Interviewer: The target is a bacterial pyridoxamine 5'-phosphate oxidase N-terminal domain-containing protein.

Target sequence: MLSMNEVYECLKSCGTYFLATDDNGQPRVRPFGTVNIFEGKLYIQTGKSKNVSKQIQKNARVEVCASKGPEWIRVEGELVRDDRREPKVDMLEHYPDLKKMYSADDENTEVLYFKNATATFYSFTAAPKVVKF

Starting minibinder: MEESDKDLTPEMRAALAEIVEVHNASPLKDPADLAKLRRGMRGYDAEYRRADPAERRELYKSLLIFLMQFEPFQDDLDAFFRMQAVVERLARAQ

In silico complex, binder last:
């Protein structure tokens, strides 16, 4: 049985995943690389100054796609900004090189978690496997 | 070449020069970010030299994530893929 931990491990193993957002009806896609589990939620990181952050705040519905060899994953859901210090600290401890640009105490660092999410694991040979979280 | 770049390995020095060039070629370039970019690359080089083989295998992911924080490398996909290619070559040279 697959779980949120398997989604985390898959995205972490891929390294780079691509995040799709809505920009007033125009789909936008860009690479991301951060992923962590904190308090039972799956978090990603960006900065409030980024266009992607503004797009998510206007429309929280997103999709992630990543591939690794003959397998790939999609994660669809909503991203919710978490302004608490604690999840920011947790993310920066897992990606300490980001402390060169971000601080849990600055006004720019942004972490977001997935809500109402569906992850689907694909391969060429097996039926897709689905995880909801 | 910046004076501080002389302490880098030849591979890292070449990678840094290429990554700065990719940044500067993007319409999203920001000259104010170059100092942060250089400091980050120097930190990565120092970390790599201290790391054991297992740690070294993961450091390229960290570098890629760090560089993605700069607007050219996240919102200009040509810049992103060119930067990714440099990081992958650096990883293979290690």
């Amino acid at each position: 049985m697959l779980s949120m931990n398997e989604v985390y491990e898959c995205l972490k193993s891929c390294g780079t995943y691509f995040l799709a957002t809505d920009d007033n009806g125009q789909p936008r896609v860009r690479p991301f690389g951060t992923v962590n589990i904190f308090e039972g939620k799956l978090y990603i990181q960006t900065g409030k100054s980024k266009n992607v952050s503004k797009q998510i705040q206007k429309n929280a519905r997103v999709e992630v796609c990543a591939s690794k060899g003959p397998e790939w994953i999609r994660v669809e859901g909503e991203l919710v900004r978490d302004d608490r210090r604690e999840p920011k600290v947790d993310m920066l401890e897992h990606y300490p090189d980001l402390k060169k640009m971000y601080s849990a105490d600055d006004e720019n660092t942004e972490v977001l978690y997935f809500k109402n999410a569906t992850a689907t694991f694909y391969s060429f040979t097996a039926a897709p496997k689905v995880v909801k979280f | 070449m910046e004076e501080s770049d002389k302490d880098l390995t030849p591979e890292m020095r070449a990678a840094l020069a290429e990554i700065v060039e990719v940044h500067n070629a993007s319409p999203l370039k920001d000259p104010a970010d170059l100092a942060k970019l250089r400091r980050g690359m120097r930190g990565y080089d120092a970390e790599y030299r201290r790391a054991d083989p297992a740690e070294r295998r993961e450091l390229y992911k960290s570098l890629l994530i760090f560089l993605m924080q700069f607007e050219p490398f996240q919102d200009d996909l040509d810049a992103f893929f060119r930067m990714q290619a440099v990081v992958e070559r650096l990883a293979r040279a290690q």

Designer: Every verdict on binding comes from a predicted interface score, and the structures too are computed rather than measured.

Interviewer: The first candidate edits the binder with Q69I, F80V and F81L. How does it fare?

Designer: It ranks far worse than its parent, the starting design, and has no reliable pose. In the parent, binder Q69 hydrogen-bonds to target Y102, and both phenylalanines rest on target F18. Isoleucine cannot make that bond and the other replacements lack rings, but the blame cannot be divided.

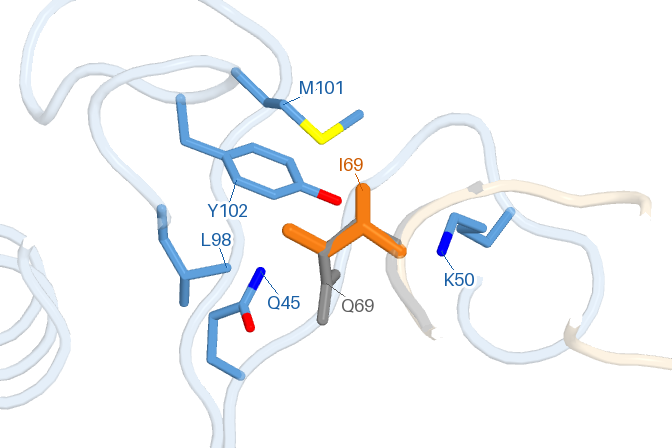
Q69I laid onto the parent's pose, with the old side chain gray, the new one orange and target residues, including K50, M101 and Y102, blue. Here and below, any dashes link polar atoms that lie close in one sampled model; the text counts only contacts that most of the models share.

Interviewer: What about M68D, L77W and F80M on the same parent?

Designer: Predicted binding is far weaker, and the placement is uncertain. Binder M68 originally lies against target T16, P31 and F32. Aspartate would bring a charge to that largely nonpolar patch, one plausible cost among these edits.

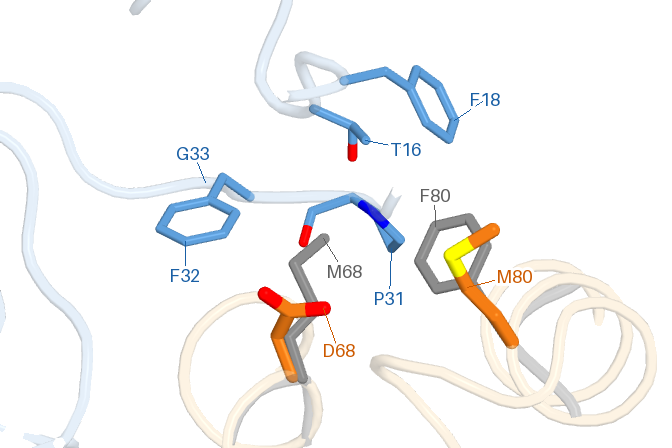
M68D and F80M laid onto the parent's pose, near target T16, F18, P31 and F32.

Interviewer: And the tyrosines K61Y, I65Y and F66Y?

Designer: That candidate is far inferior by the score. Binder Y65 gains a hydrogen bond to the backbone of target G15 but loses isoleucine's contact with target L98, while binder Y66 keeps its neighbours. Perhaps a rigid ring fits position 65 poorly.

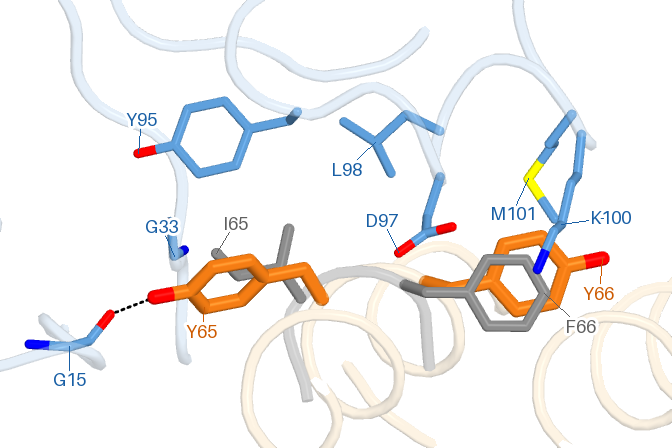
I65Y and F66Y with target G15, Y95, L98, K100 and M101.

Interviewer: What do K6L, D7N and A32E do?

Designer: They leave the ranking about the same, and the parent stays. None of these positions steadily touches the target, before or after.

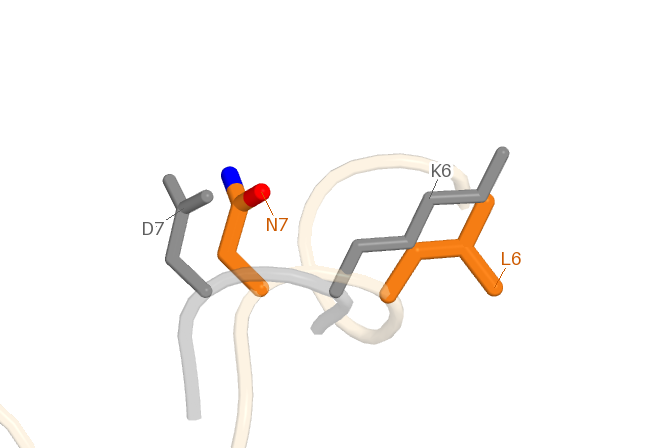
K6L and D7N, with no target residue near enough to draw.

Interviewer: How about S62H, I65R and F80W?

Designer: Predicted binding is essentially unchanged, so they are not kept. Binder R65 still lies along target Y95 and L98 and adds a salt bridge to target D97, which binder H62 also touches. Binder W80 covers target T16, F18 and P31. Arginine's long stem and tryptophan's ring seem adequate substitutes, though the added contacts bring no net gain.

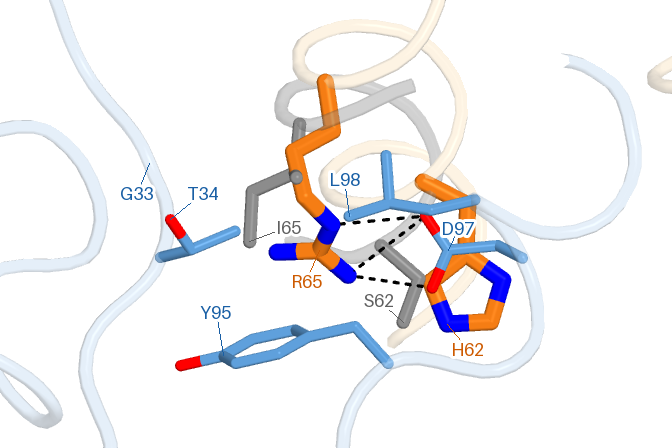
I65R and S62H with target Y95, D97 and L98.

Interviewer: What happens with G43S, F70N and E71R?

Designer: The result is a much poorer predicted binder. Binder S43 gains a hydrogen bond to target K100, but binder N70 gives up the ring's contact with target M101, and binder Q74 loses its bond to the target backbone. Uncovering the hydrophobic methionine may be part of the cost.

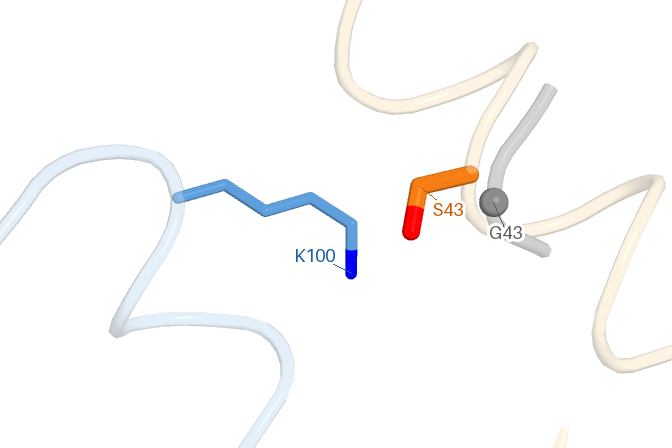
G43S beside target K100.

Interviewer: Take G40A, I65Y and Q69Y. Where does that candidate land?

Designer: It ranks far worse. Binder position 40 loses its backbone hydrogen bond to target K100, neither tyrosine retains contact with target L98, and the hydrogen bond to target Y102 disappears. Contacts form elsewhere, but I suspect the rings are too bulky to sit as the old side chains do.

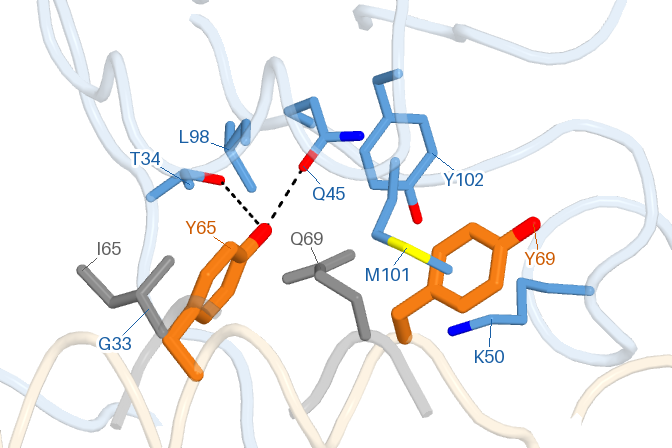
Q69Y and I65Y with target G33, K50, L98, M101 and Y102.

Interviewer: And Q69E, F70W and Q74E?

Designer: This is expected to be a far weaker binder, with no dependable pose. The parent's Q69 hydrogen-bonds to target Y102, and its Q74 to target K50 and the backbone of target P31. Glutamate has a similar shape, but its charge may be costly to bury. The larger ring at binder position 70 could also contribute.

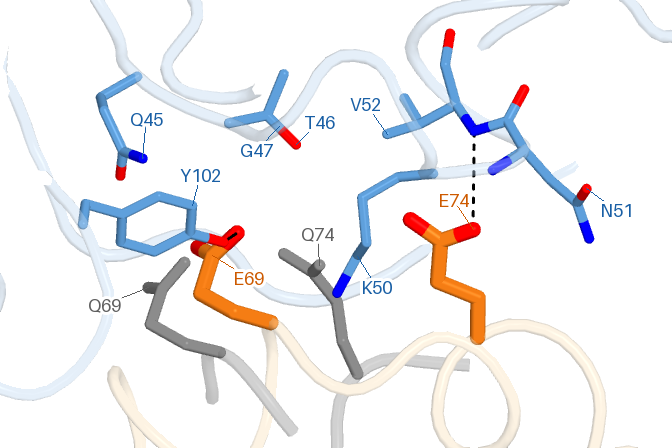
Q69E and Q74E with target Q45, K50, N51 and Y102.

Interviewer: What comes of E47S, M68A and Q69M?

Designer: Predicted binding is much weaker, and the binder cannot be placed with confidence. Serine removes a like charge near target D97. However, alanine offers target P31 and F32 little surface, and methionine lacks the amide that bonds to target Y102, which may outweigh any relief.

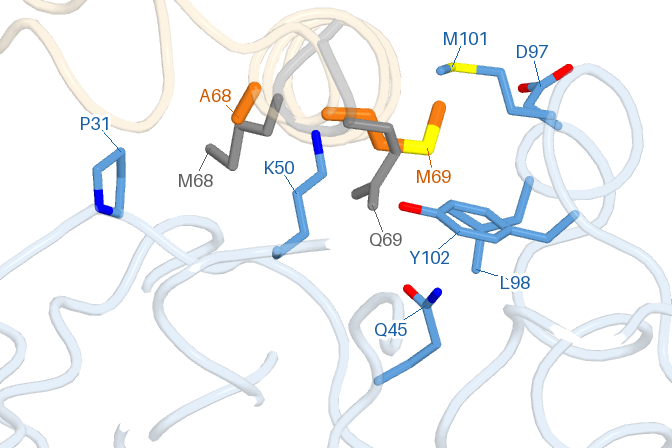
Q69M and M68A with target P31, L98, M101 and Y102.

Interviewer: Suppose Q69M comes with F66H and Q74R.

Designer: By the score, that is far inferior, and its pose is unreliable. Binder F66 normally presses on target K100 and M101, and histidine is smaller and more polar. Arginine would put a positive charge near target R30 and K50, so repulsion is another possible cause.

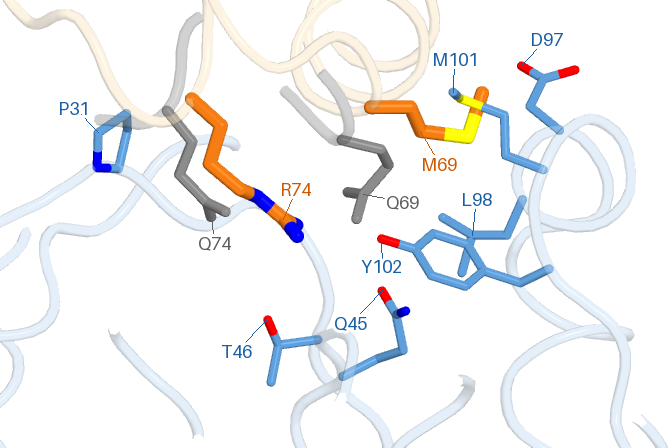
Q69M and Q74R with target P31, Q45, M101 and Y102.

Interviewer: How do S62K, I65S and Q69I compare with the parent?

Designer: They rank worse, though the drop is less severe. Binder S65 only grazes target G33, and binder I69 keeps just target M101, without glutamine's hydrogen bonds. Binder F66 and F70 also come away from that methionine. Serine is probably too short to cover target Y95 and L98.

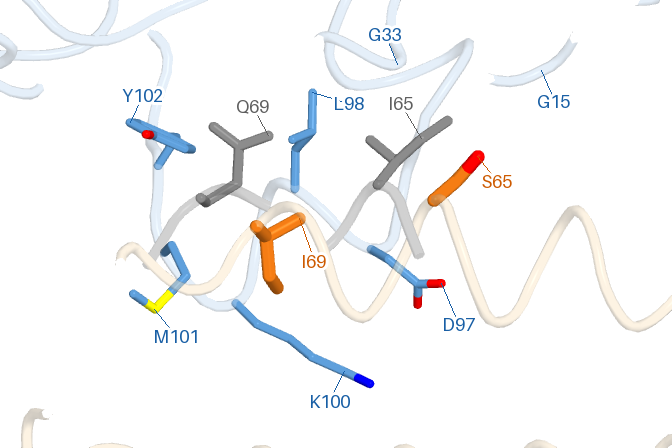
Q69I and I65S with target G33, L98, M101 and Y102.

Interviewer: What about G43E, F66V and F80T?

Designer: They make a far poorer predicted binder, with no trustworthy placement. The parent's F66 covers target K100 and M101, and its F80 covers target F18 and P31. Short, branched replacements presumably leave both patches underfilled.

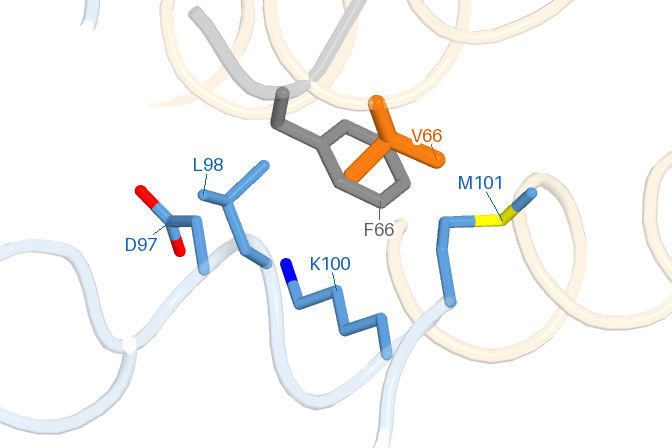
F66V with target D97, L98, K100 and M101.

Interviewer: And D7N, R57K and Q69N?

Designer: That candidate ranks about level with the parent, which stays. The first two edits make no steady target contact. Binder N69 loses target L98 but keeps the hydrogen bond to target Y102 and the backbone bond to target K50, suggesting that a neutral amide is what suits this spot. Binder Q74 loses its hydrogen bonds at no evident cost.

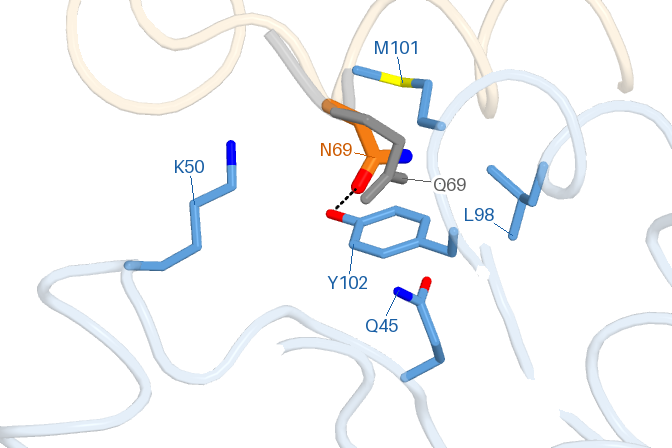
Q69N with target K50, L98, M101 and Y102.

Interviewer: What is the effect of K36S, E47Q and K61H?

Designer: Predicted binding hardly moves, so the starting design remains the parent. Binder S36 drops the contact with target M101, binder Q47 removes the like charge near target D97, and binder H61 meets target G15. These changes may be minor, or may cancel.

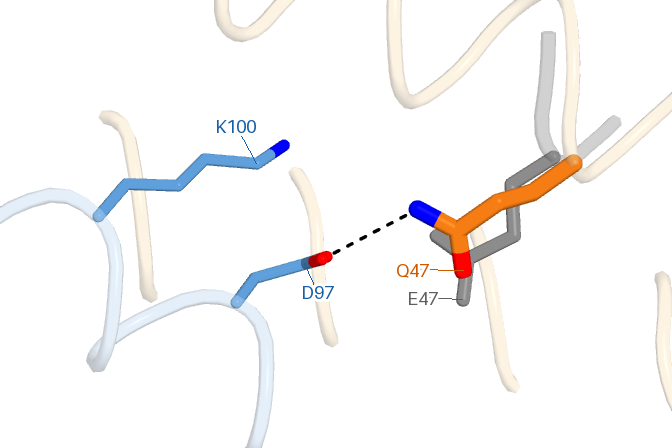
E47Q with target D97 and K100.

Interviewer: How does a candidate with F66M, Q69M and F73N do?

Designer: It ranks much worse and finds no convincing pose. It gives up the ring against target K100 and M101, along with the amide facing target Y102. Binder F73 only brushes target P31, though it might support the binder's own fold.

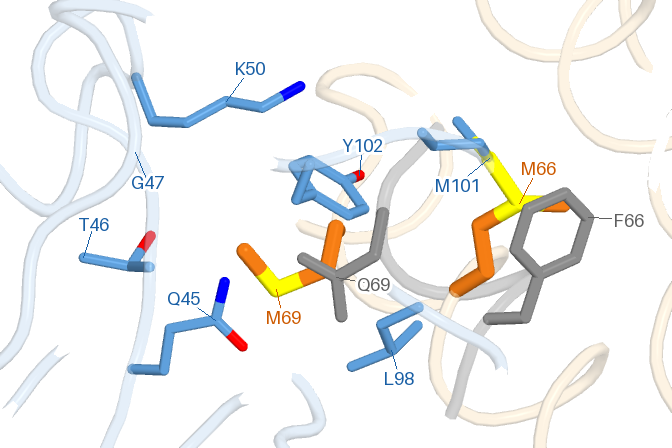
Q69M and F66M with target Q45, K50, M101 and Y102.

Interviewer: And one with F66I, F70Y and Q74L?

Designer: It is expected to be a much weaker binder, again without a reliable pose. Both binder phenylalanines around target M101 change, and leucine replaces a polar side chain beside target R30 and K50. Keeping binder Q69 is evidently not enough.

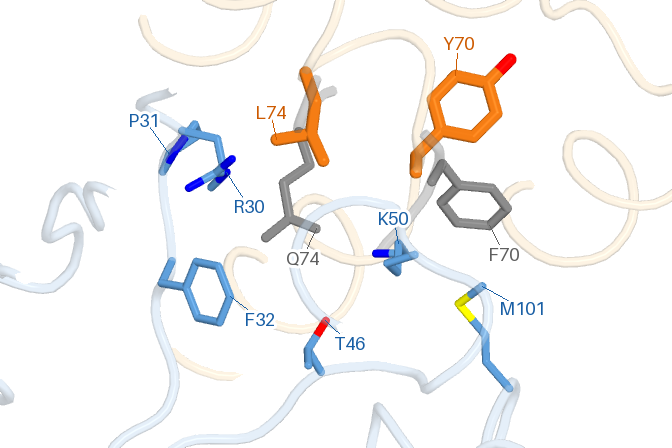
Q74L and F70Y laid onto the parent's pose, near target R30, K50 and M101.

Interviewer: What do I19V, L28Y and Y44F give?

Designer: A better predicted binder, which becomes the parent with all three edits. Binder Y44 scarcely reaches target K100, whereas F44, without the hydroxyl, settles against target D97 and K100. Binder E47 gains a salt bridge to that lysine, and binder E71 and D75 hydrogen-bond to target N51, while binder Q74 loses its hydrogen bonds. Y44F is the tempting explanation, but the other edits, which lack steady target contacts, could act through the fold.

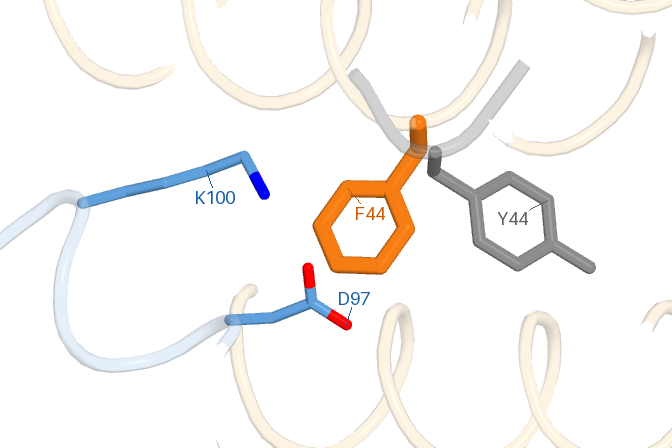
Y44F with target D97 and K100.

Interviewer: On that parent, what about K36I, G43M and S62G?

Designer: Predicted binding is stronger, and all three carry forward. Binder M43 lies against target K100, plausibly along the lysine's hydrocarbon stem, which glycine has no side chain to cover. Meanwhile binder F44 loses its target contacts, binder I36 only skims target K100 and M101, and position 62 stays marginal. The contacts alone don't establish which edit helps.

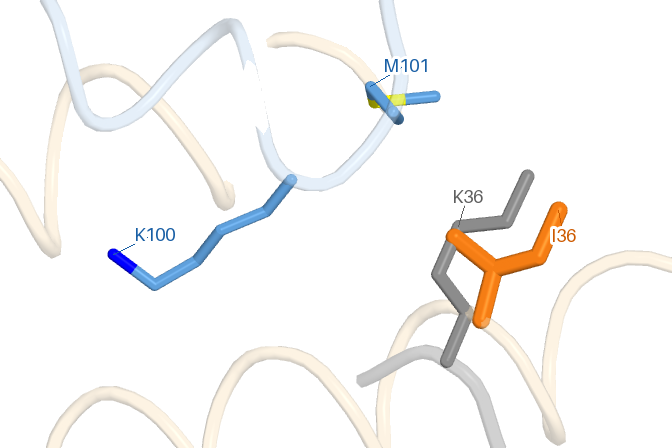
K36I with target K100 and M101.

Interviewer: And V22A, R92A and Q94N?

Designer: The candidate is about equal by the score, so the parent stands. None of these positions has a steady target contact in either version. Binder F81 slips off target F18 without an apparent penalty.

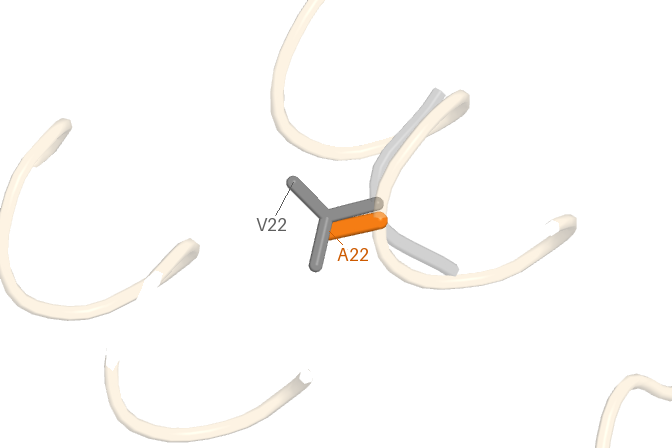
V22A, with no target residue near enough to draw.

Interviewer: Which design is best overall?

Designer: The one carrying I19V, L28Y, K36I, G43M, Y44F and S62G. It ranks far better than the start, and its interface is predicted with confidence.

Final sequence: MEESDKDLTPEMRAALAEVVEVHNASPYKDPADLAILRRGMRMFDAEYRRADPAERRELYKGLLIFLMQFEPFQDDLDAFFRMQAVVERLARAQ

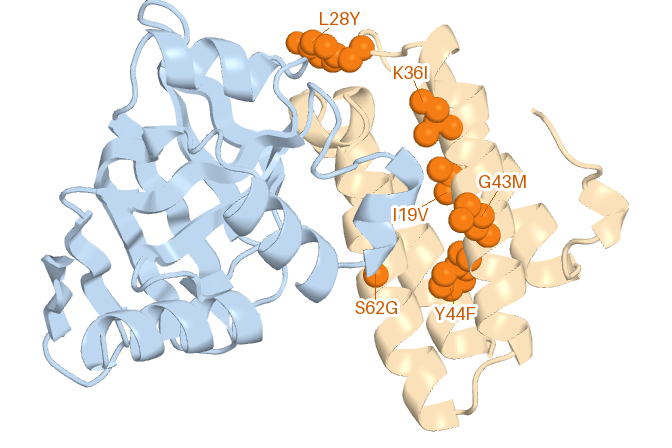
The whole final complex, with the target pale blue, the binder pale orange and side chains that differ from the start as orange spheres.

Interviewer: So what does this target want from a binder?

Designer: The edits come in groups, so each position's preference is an inference. The predictions favor preserving the core of the binder's third helix. Position 69 suits a neutral amide: the final glutamine hydrogen-bonds to target Q45 and Y102, and asparagine is tolerated. Binder position 65 suits an aliphatic stretch reaching target Y95 and L98, from isoleucine or arginine. Binder F66 and the nearby loop's F70 cover target M101, while binder M68 covers target P31, F32 and G33.

They also favor a large aromatic at binder position 80 against target P31, where phenylalanine and tryptophan both serve, and keeping binder Q74 beside target R30. Around that core, the best design meets target K100 with binder M43 and E47, and target N51 with binder E71 and D75.

Interviewer: And what should a designer avoid?

Designer: Predicted binding is weaker in candidates with a hydrophobic, aromatic or acidic residue at binder position 69, tyrosine or serine at 65, a nonaromatic residue at 80, or any of the replacements tried at 66, 68, 70 and 74. The predictions favor leaving that core intact and adjusting its edges, particularly near target K100.